User: The target is dUTP diphosphatase, with this sequence: MELKVKKLVPEAVLPQKNHITDSGFDLYSVEDRTLRTGERTCIRTGIACMFPQGFGGEIRGRSGLTTKTGLMVLQGTIDSDYRGELLVIVHNLGEEYTIHKGDRIAQLIIEKIYPFSVVECEDFSTETTRGTNGFGSSGK

The starting minibinder is: SRELSPAERRANRILALMVERFRQFVARAAAEGRSPEDAYAAWFGSPEFRTFRQLLAQPIRELYSQ

Here is the predicted structure of the unmutated complex.
């Protein structure tokens, strides 16, 4: 099963796993950006993805970066049909921090999307033989 | 031009409140002798941060769906 990725600029780095057991692919910055305390902005990755049918993505932060610097990645879902550039939304809670081109700034997790429908239900017991009946201890 | 969307404005309000609470949390941890890294880890693992993350879920989803 393939994740098709388009580079939007030549210097973009394709998503990569560091270890085969990792659940996420590293995402890399294509820009230099200095962030003040409290600043929220989008950091470019220079890539767009085509998720396989029935799959979407989640952008997550890297825990070591966040706990060391206070640079928070806003975790969010990337819809299955999204074809635009993957942007990493960051919010800097820590001291001034500079992101450099080529830095690993987030991870992308591929998730299967299940096509559930929501149906309102008044009573769960309509699907069980035990819903309204107790079995008395005197059942013989 | 770049005007803020309703989702961006809502996210920014929630984030501003979170910055205030985070600063209070880190200041308290520092008064107790904890390192910045320990304080940040404790904040990001805290129930209060989880509440902020829940409040941010919908506006952030809208931001990523641009």
């Amino acid at each position: 099963m393939e994740l098709k990725v388009k580079k939007l600029v030549p210097e973009a780095v394709l998503p990569q796993k560091n270890h085969i057991t990792d659940s996420g692919f590293d995402l890399y910055s294509v820009e230099d950006r200095t962030l003040r305390t409290g600043e929220r902005t989008c950091i470019r990755t220079g890539i767009a993805c085509m998720f396989p049918q029935g799959f979407g993505g989640e952008i997550r932060g890297r825990s070591g970066l966040t706990t060391k610097t206070g640079l928070m990645v806003l975790q969010g879902t990337i819809d299955s049909d999204y074809r635009g550039e993957l942007l990493v939304i960051v919010h800097n809670l820590g001291e001034e921090y500079t992101i450099h081109k080529g830095d690993r700034i987030a991870q992308l997790i591929i998730e299967k999307i299940y096509p559930f429908s929501v149906v309102e239900c008044e009573d769960f017991s309509t699907e069980t033989t035990r819903g309204t009946n107790g079995f008395g201890s005197s059942g013989k | 031009s770049r005007e803020l969307s309703p989702a961006e404005r809502r996210a920014n309000r929630i984030l501003a409140l979170m910055v205030e609470r985070f600063r209070q949390f880190v200041a308290r941890a520092a008064a107790e002798g904890r390192s910045p890294e320990d304080a940040y880890a404790a904040w990001f693992g805290s129930p209060e941060f989880r509440t902020f993350r829940q409040l941010l879920a919908q506006p952030i989803r809208e931001l990523y769906s641009q």

Advisor: Every structure and every effect on binding described here comes from computation rather than experiment.

User: What does Asn12Trp/Met18Tyr do to the starting binder?

Advisor: It is predicted to be highly damaging, so the starting design remains the reference. Binder Asn12 hydrogen-bonds to target Arg40, and Met18 rests against target Met72 and Leu93. The variant has no reliable placement on the target. Two bulky rings may crowd these sites, though neither can be blamed individually.

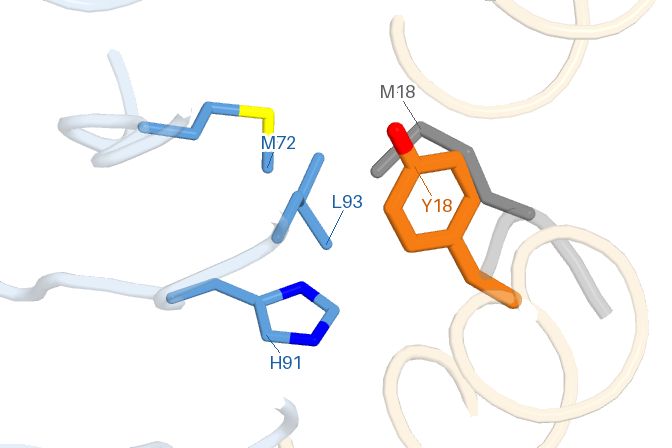
Met18Tyr is shown near target Met72, His91 and Leu93, with the old side chain gray, the new one orange and target residues blue. Each close-up shows one of several predicted models, with close polar atoms joined by dashes; the discussion ignores those that don't recur across predictions.

User: What about Asn12Arg/Tyr64Trp?

Advisor: This too is predicted to be highly damaging. Binder Tyr64 nestles among target Ile59, Gly76, Ile78 and Ile89, and hydrogen-bonds to the backbone of Leu74 and Ile89. The variant's pose is uncertain, but tryptophan lacks tyrosine's hydroxyl, and arginine at binder position 12 could repel target Arg40.

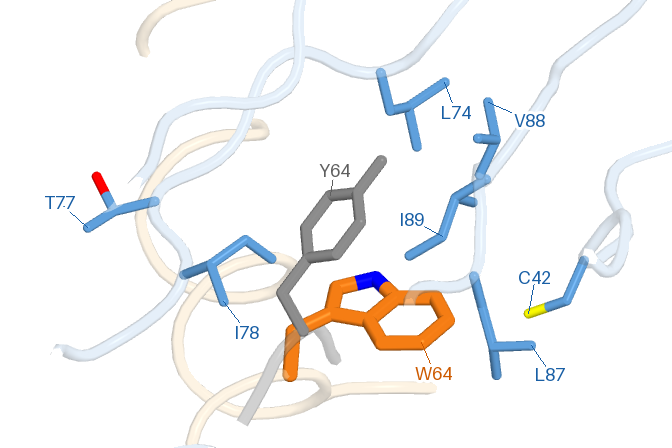
Tyr64Trp is overlaid on the reference pose, near target Leu74, Ile78 and Ile89.

User: How does Glu8Gln/Phe22Tyr fare?

Advisor: Severe damage is predicted. In the reference, binder Glu8 only grazes target Arg40, while Phe22 lies against target Leu93. No dependable complex emerges after the replacements. Losing a negative charge near arginine could matter, as could adding a hydroxyl beside leucine.

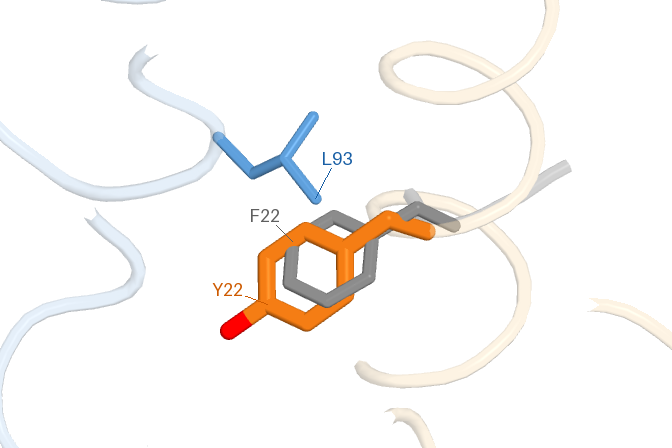
Phe22Tyr is superimposed on the reference pose beside target Leu93.

User: And Arg23Ile/Tyr40Ser?

Advisor: The pair is predicted to be damaging. Binder Arg23 has no consistent partner, but Tyr40, on the second helix, covers target Thr67, Thr69 and Gly70. Serine is probably too small to cover that surface, although the variant's placement is unresolved and both replacements may contribute.

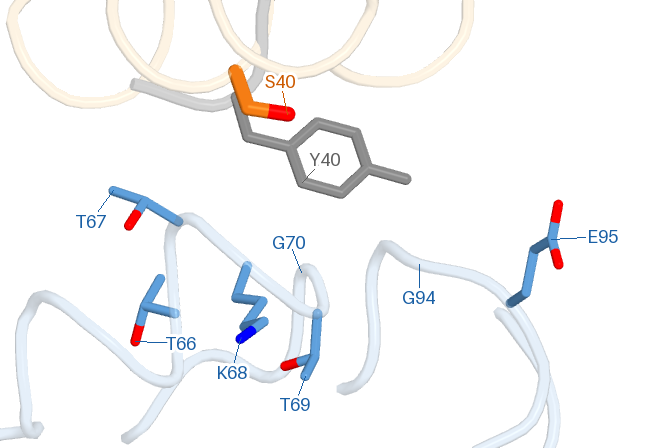
Tyr40Ser is laid onto the reference pose near target Thr67, Thr69 and Gly70.

User: What happens with Glu8Gln/Leu15Gln?

Advisor: This step is predicted to be damaging. Binder Leu15 sits against target His91, and the variant cannot be positioned with confidence. A polar amide may be a poor substitute for leucine against that ring, but the charge of binder Glu8 disappears at the same time.

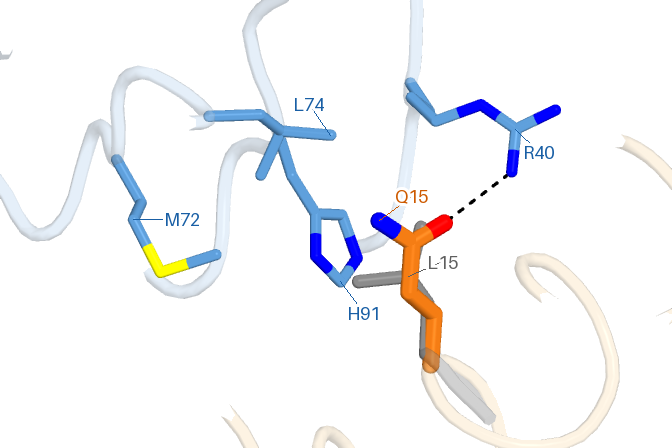
Leu15Gln appears with target Arg40, Met72, Leu74 and His91.

User: What does Phe22Met do alone?

Advisor: By itself it is predicted to be highly damaging. The contact between binder Phe22 and target Leu93 gives way to an uncertain binding mode. Methionine is also hydrophobic, so the result suggests that the flat, rigid ring matters, either against Leu93 or within the binder's own core.

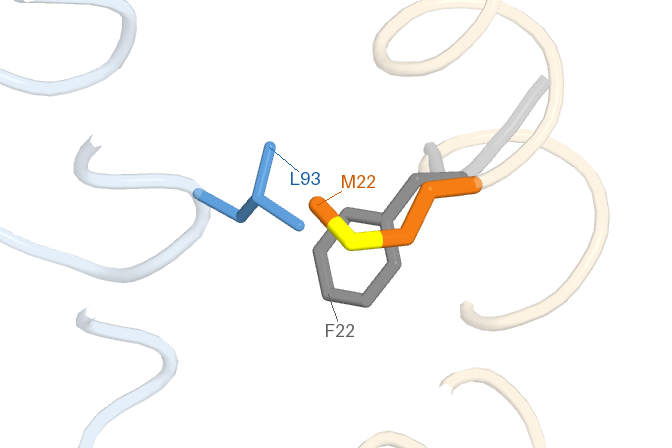
Phe22Met is overlaid on the reference pose next to target Leu93.

User: How about Glu37Lys/Arg53His?

Advisor: The prediction is that it is highly damaging. Binder Glu37 and Arg53 merely brush target Thr67 and Gln75, respectively, yet the variant has no trustworthy pose. Such light contacts do not explain so large a loss.

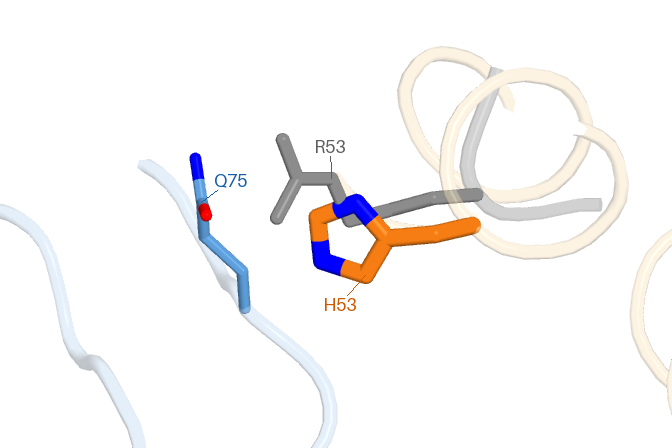
Arg53His is shown beside target Gln75.

User: What comes of Arg23Met/Arg61Gln?

Advisor: Together they are predicted to be very damaging. Binder Arg61 leans on target Thr77 and forms a salt bridge with Asp79, while binder Arg23 has no regular contact. The variant's placement is unclear. Neutral glutamine cannot keep the salt bridge, a plausible cause that this pair does not isolate.

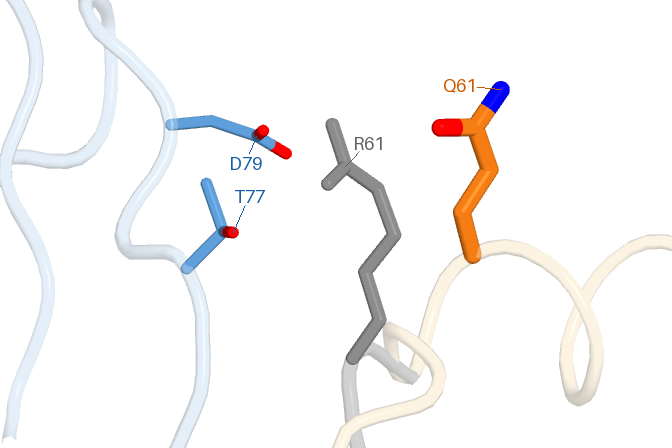
Arg61Gln is superimposed on the reference pose with target Thr77 and Asp79.

User: And Asn12Ser/Leu63Tyr?

Advisor: Heavy damage is predicted. Binder Leu63 makes a hydrophobic contact with target Ile89, and Asn12 bonds to target Arg40. The new contacts cannot be reliably modelled. Serine might fall short of the arginine, or tyrosine might be too large for the leucine's place.

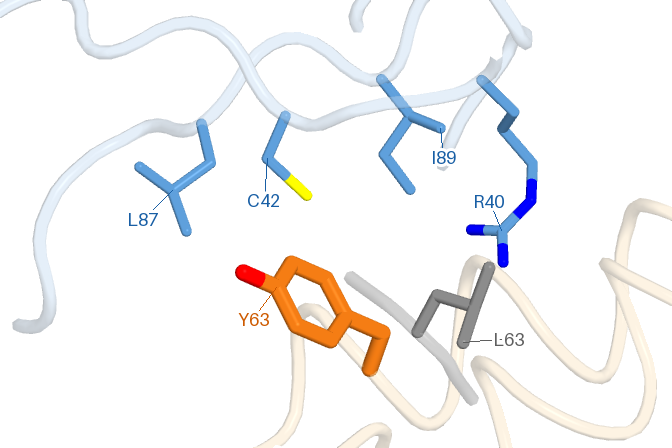
Leu63Tyr appears among target Arg40, Cys42, Leu87 and Ile89.

User: What is the effect of Tyr64Met?

Advisor: This single replacement is predicted to be highly damaging, and it leaves no credible pose. Methionine offers neither the ring that binder Tyr64 fits among the target's isoleucines nor a hydroxyl for bonding to the target backbone. With the earlier tryptophan variant, this suggests a site suited to tyrosine's particular shape and polar tip.

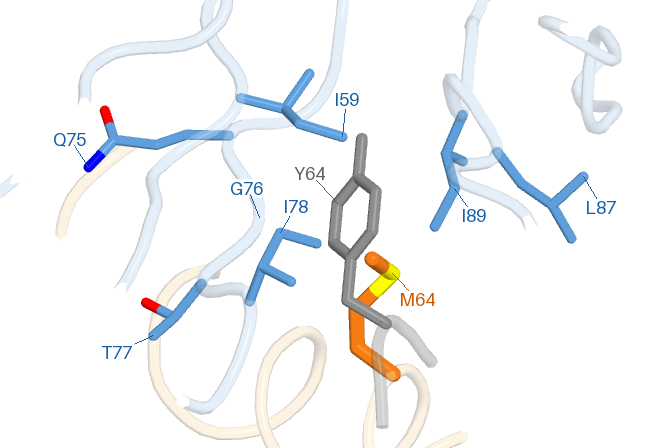
Tyr64Met is shown with target Ile59, Gly76, Ile78 and Ile89.

User: How does Arg53Glu/Ile60Val do?

Advisor: It is predicted to be advantageous, and becomes the reference. Binder position 53 loses its faint contact with target Gln75, while the smaller Val60 still meets target Leu74. Elsewhere, binder Leu15 gains target Leu74 and Tyr40 gains target Lys68. Binder Arg61 leaves target Thr77, and Ser65 loses its hydrogen bond to target Asp79. The binder may be settling differently, but these mixed changes do not clearly explain the gain or credit either replacement.

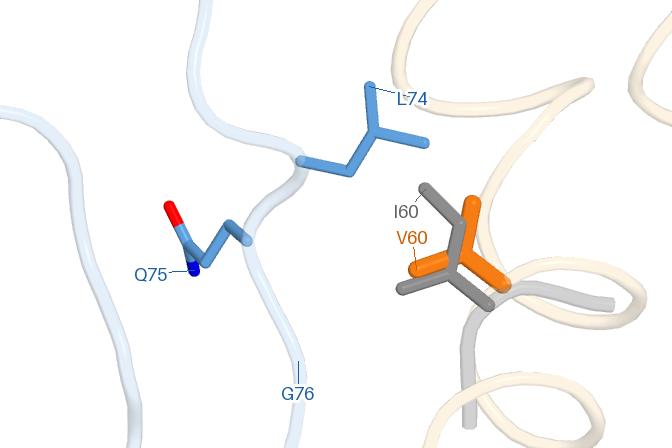
Ile60Val appears beside target Leu74, Gln75 and Gly76.

User: What about Arg23Ser/Leu56Met on that reference?

Advisor: These replacements are predicted to be damaging. Binder Arg23 now skims target Thr37, a contact that serine lacks, and binder position 56 trades a marginal contact with target Met72 for one with Leu74. Binder Val19 also loses its packing against target His91, which may account for the decline.

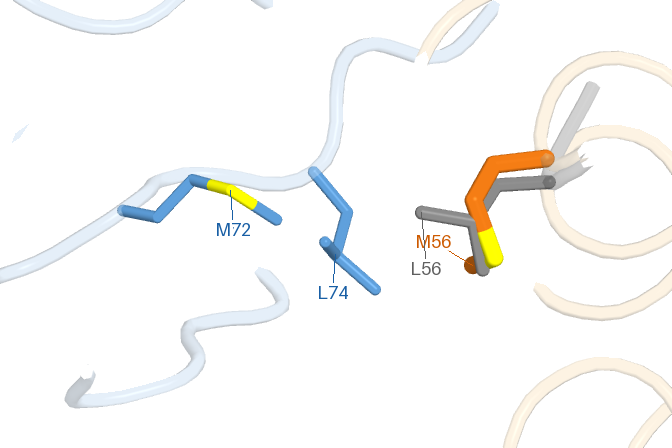
Leu56Met is shown near target Met72 and Leu74.

User: And Phe44Leu/Leu63Phe?

Advisor: The exchange is predicted to be severely damaging. Binder Phe44 spans target Thr66, Met72 and Leu93, and Leu63 meets target Ile89. The variant has no well-defined pose. Both positions stay hydrophobic, so size and shape probably matter: leucine may leave a gap at one site, or phenylalanine may crowd the other.

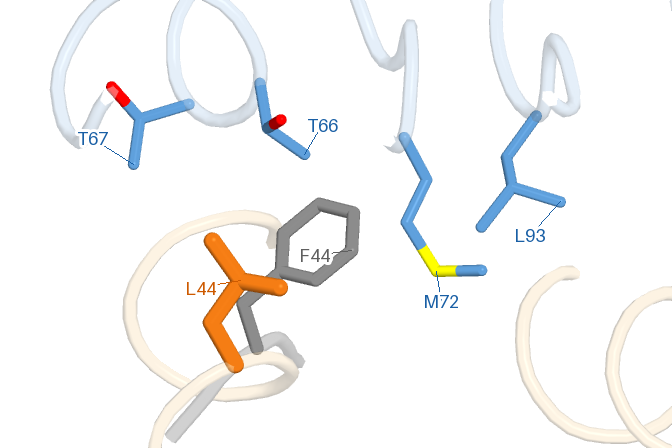
Phe44Leu appears with target Thr66, Thr67, Met72 and Leu93.

User: What does Leu15Phe/Tyr40Asp give?

Advisor: It is predicted to be highly damaging. Binder Leu15 fits against target Arg40, Leu74 and His91, and Tyr40 lies along the target from Thr67 to Gly70. The variant's contacts are uncertain. Aspartate, like serine earlier, removes a broad ring, while phenylalanine may overfill the leucine's site.

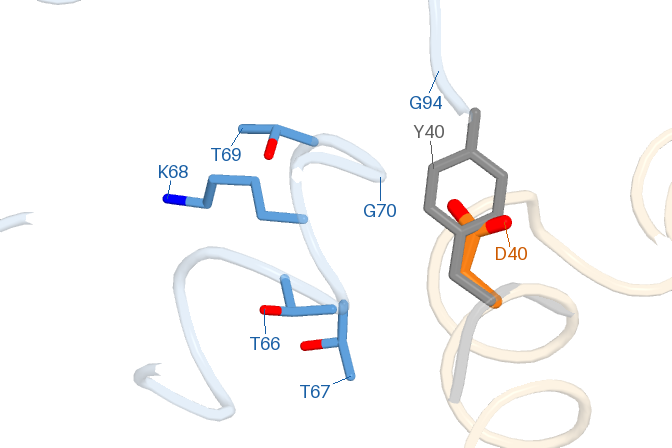
Tyr40Asp is laid onto the reference pose along target Thr66 to Gly70.

User: How does Met18Phe/Phe49Ile turn out?

Advisor: Major damage is predicted. Binder Met18 and Phe49 both press on target Met72, with Met18 also reaching target Leu93. No convincing pose remains. Both variants with a ring at binder position 18 fare poorly, hinting that flexible methionine fits better, though each carries a second replacement.

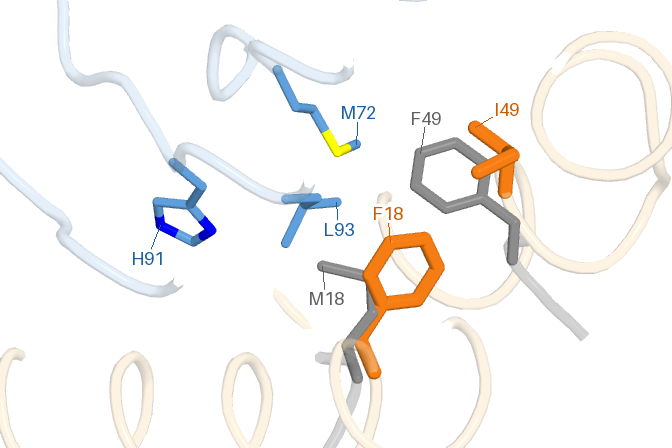
Met18Phe/Phe49Ile is shown with target Met72, His91 and Leu93.

User: What about Ser65Asn?

Advisor: It is predicted to be highly advantageous, and joins the reference. Binder Ser65 hardly reaches target Asp79, whereas Asn65 hydrogen-bonds to the backbone of target Thr77 and Asp79 and rests against Ile78 and Asp79. Its longer side chain, with an amide that can both donate and accept hydrogen bonds, appears well matched to this stretch of backbone.

Binder Arg61 also regains target Thr77, and Glu37 takes over from Tyr40 against target Lys68, although binder Leu15 loses target His91.

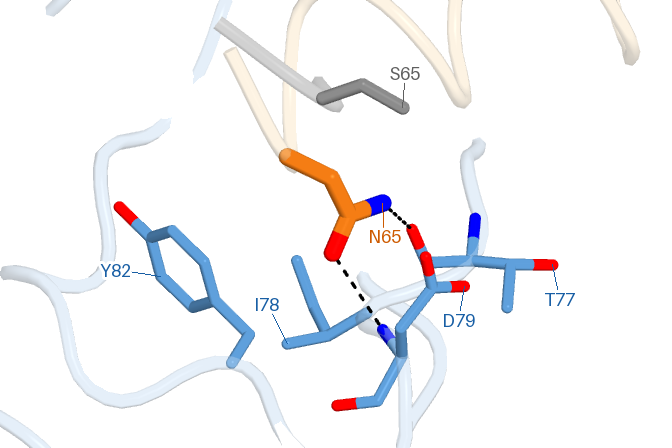
Ser65Asn appears beside target Thr77, Ile78, Asp79 and Tyr82.

User: And Glu53Asp?

Advisor: This is predicted to be tolerated, with essentially no change, so the reference keeps Glu53. Binder Asp53 forms a hydrogen bond with target Gln75, which the glutamate only grazes. A bond at the edge of an interface competes with water, which may be why it adds so little.

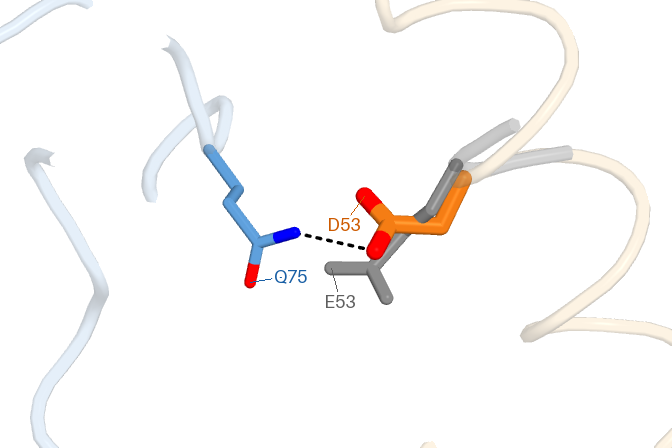
Glu53Asp is shown next to target Gln75.

User: What does Asn12Asp/Pro36Arg do?

Advisor: The pair is predicted to be advantageous, and is carried forward. At binder position 12, the hydrogen bond to target Arg40 becomes a salt bridge. Binder Pro36 has no steady partner, but Arg36 forms a salt bridge with target Glu95. Binder Glu8 now also packs and pairs with target Arg40, and Leu15 recovers target His91. Complementary charges plausibly explain the gain, though the shares of the two replacements are unknown.

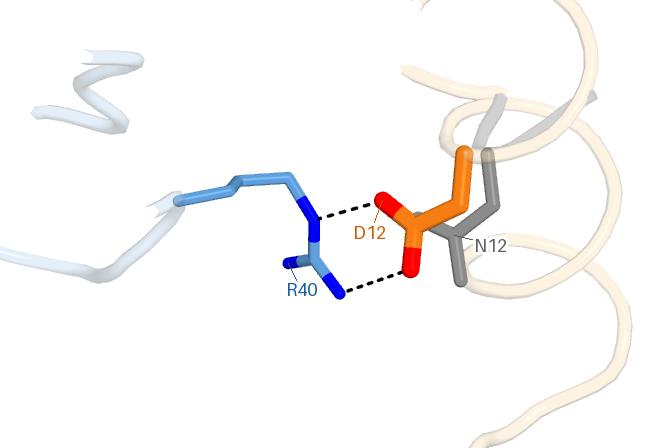
Asn12Asp appears with target Arg40.

User: Which design is best overall?

Advisor: The one carrying Asn12Asp/Pro36Arg/Arg53Glu/Ile60Val/Ser65Asn, which has a confidently modelled interface and is predicted to bind far better than the start: SRELSPAERRADRILALMVERFRQFVARAAAEGRSREDAYAAWFGSPEFRTFEQLLAQPVRELYNQ

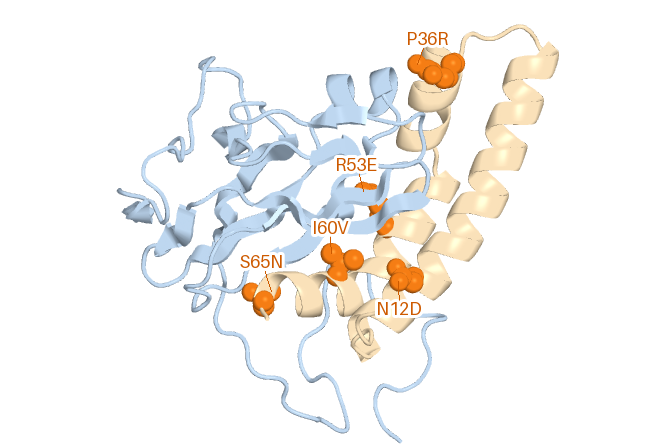
The whole final complex shows the target in pale blue, the binder in pale orange and the side chains that differ from the start as orange spheres.

User: What does this target want from a binder?

Advisor: The predictions favor closely fitted hydrophobic side chains bordered by matched polar groups. On the binder's third helix, they favor Tyr64, which packs among the target's strands and bonds to their backbone, and Asn65, which bonds to the backbone of target Thr77 and Asp79. Those two positions and Phe22, against target Leu93, have support from single replacements.

The remaining preferences rest on paired replacements and modelled contacts. Binder Met18, Phe44 and Phe49 surround target Met72, Leu15 and Val19 meet target His91, Val60 meets target Leu74, and Leu63 meets target Ile89. Binder Tyr40 supplies a broad ring over target Thr67, Thr69 and Gly70. Around these, the predictions favor acids at binder positions 8 and 12, facing target Arg40, and arginines at 36 and 61, facing target Glu95 and Asp79.

They disfavor methionine in place of binder Phe22 or Tyr64. More tentatively, they argue against shrinking the other interface rings, putting rings at binder positions 15, 18 or 63, and removing the charges that complement the target.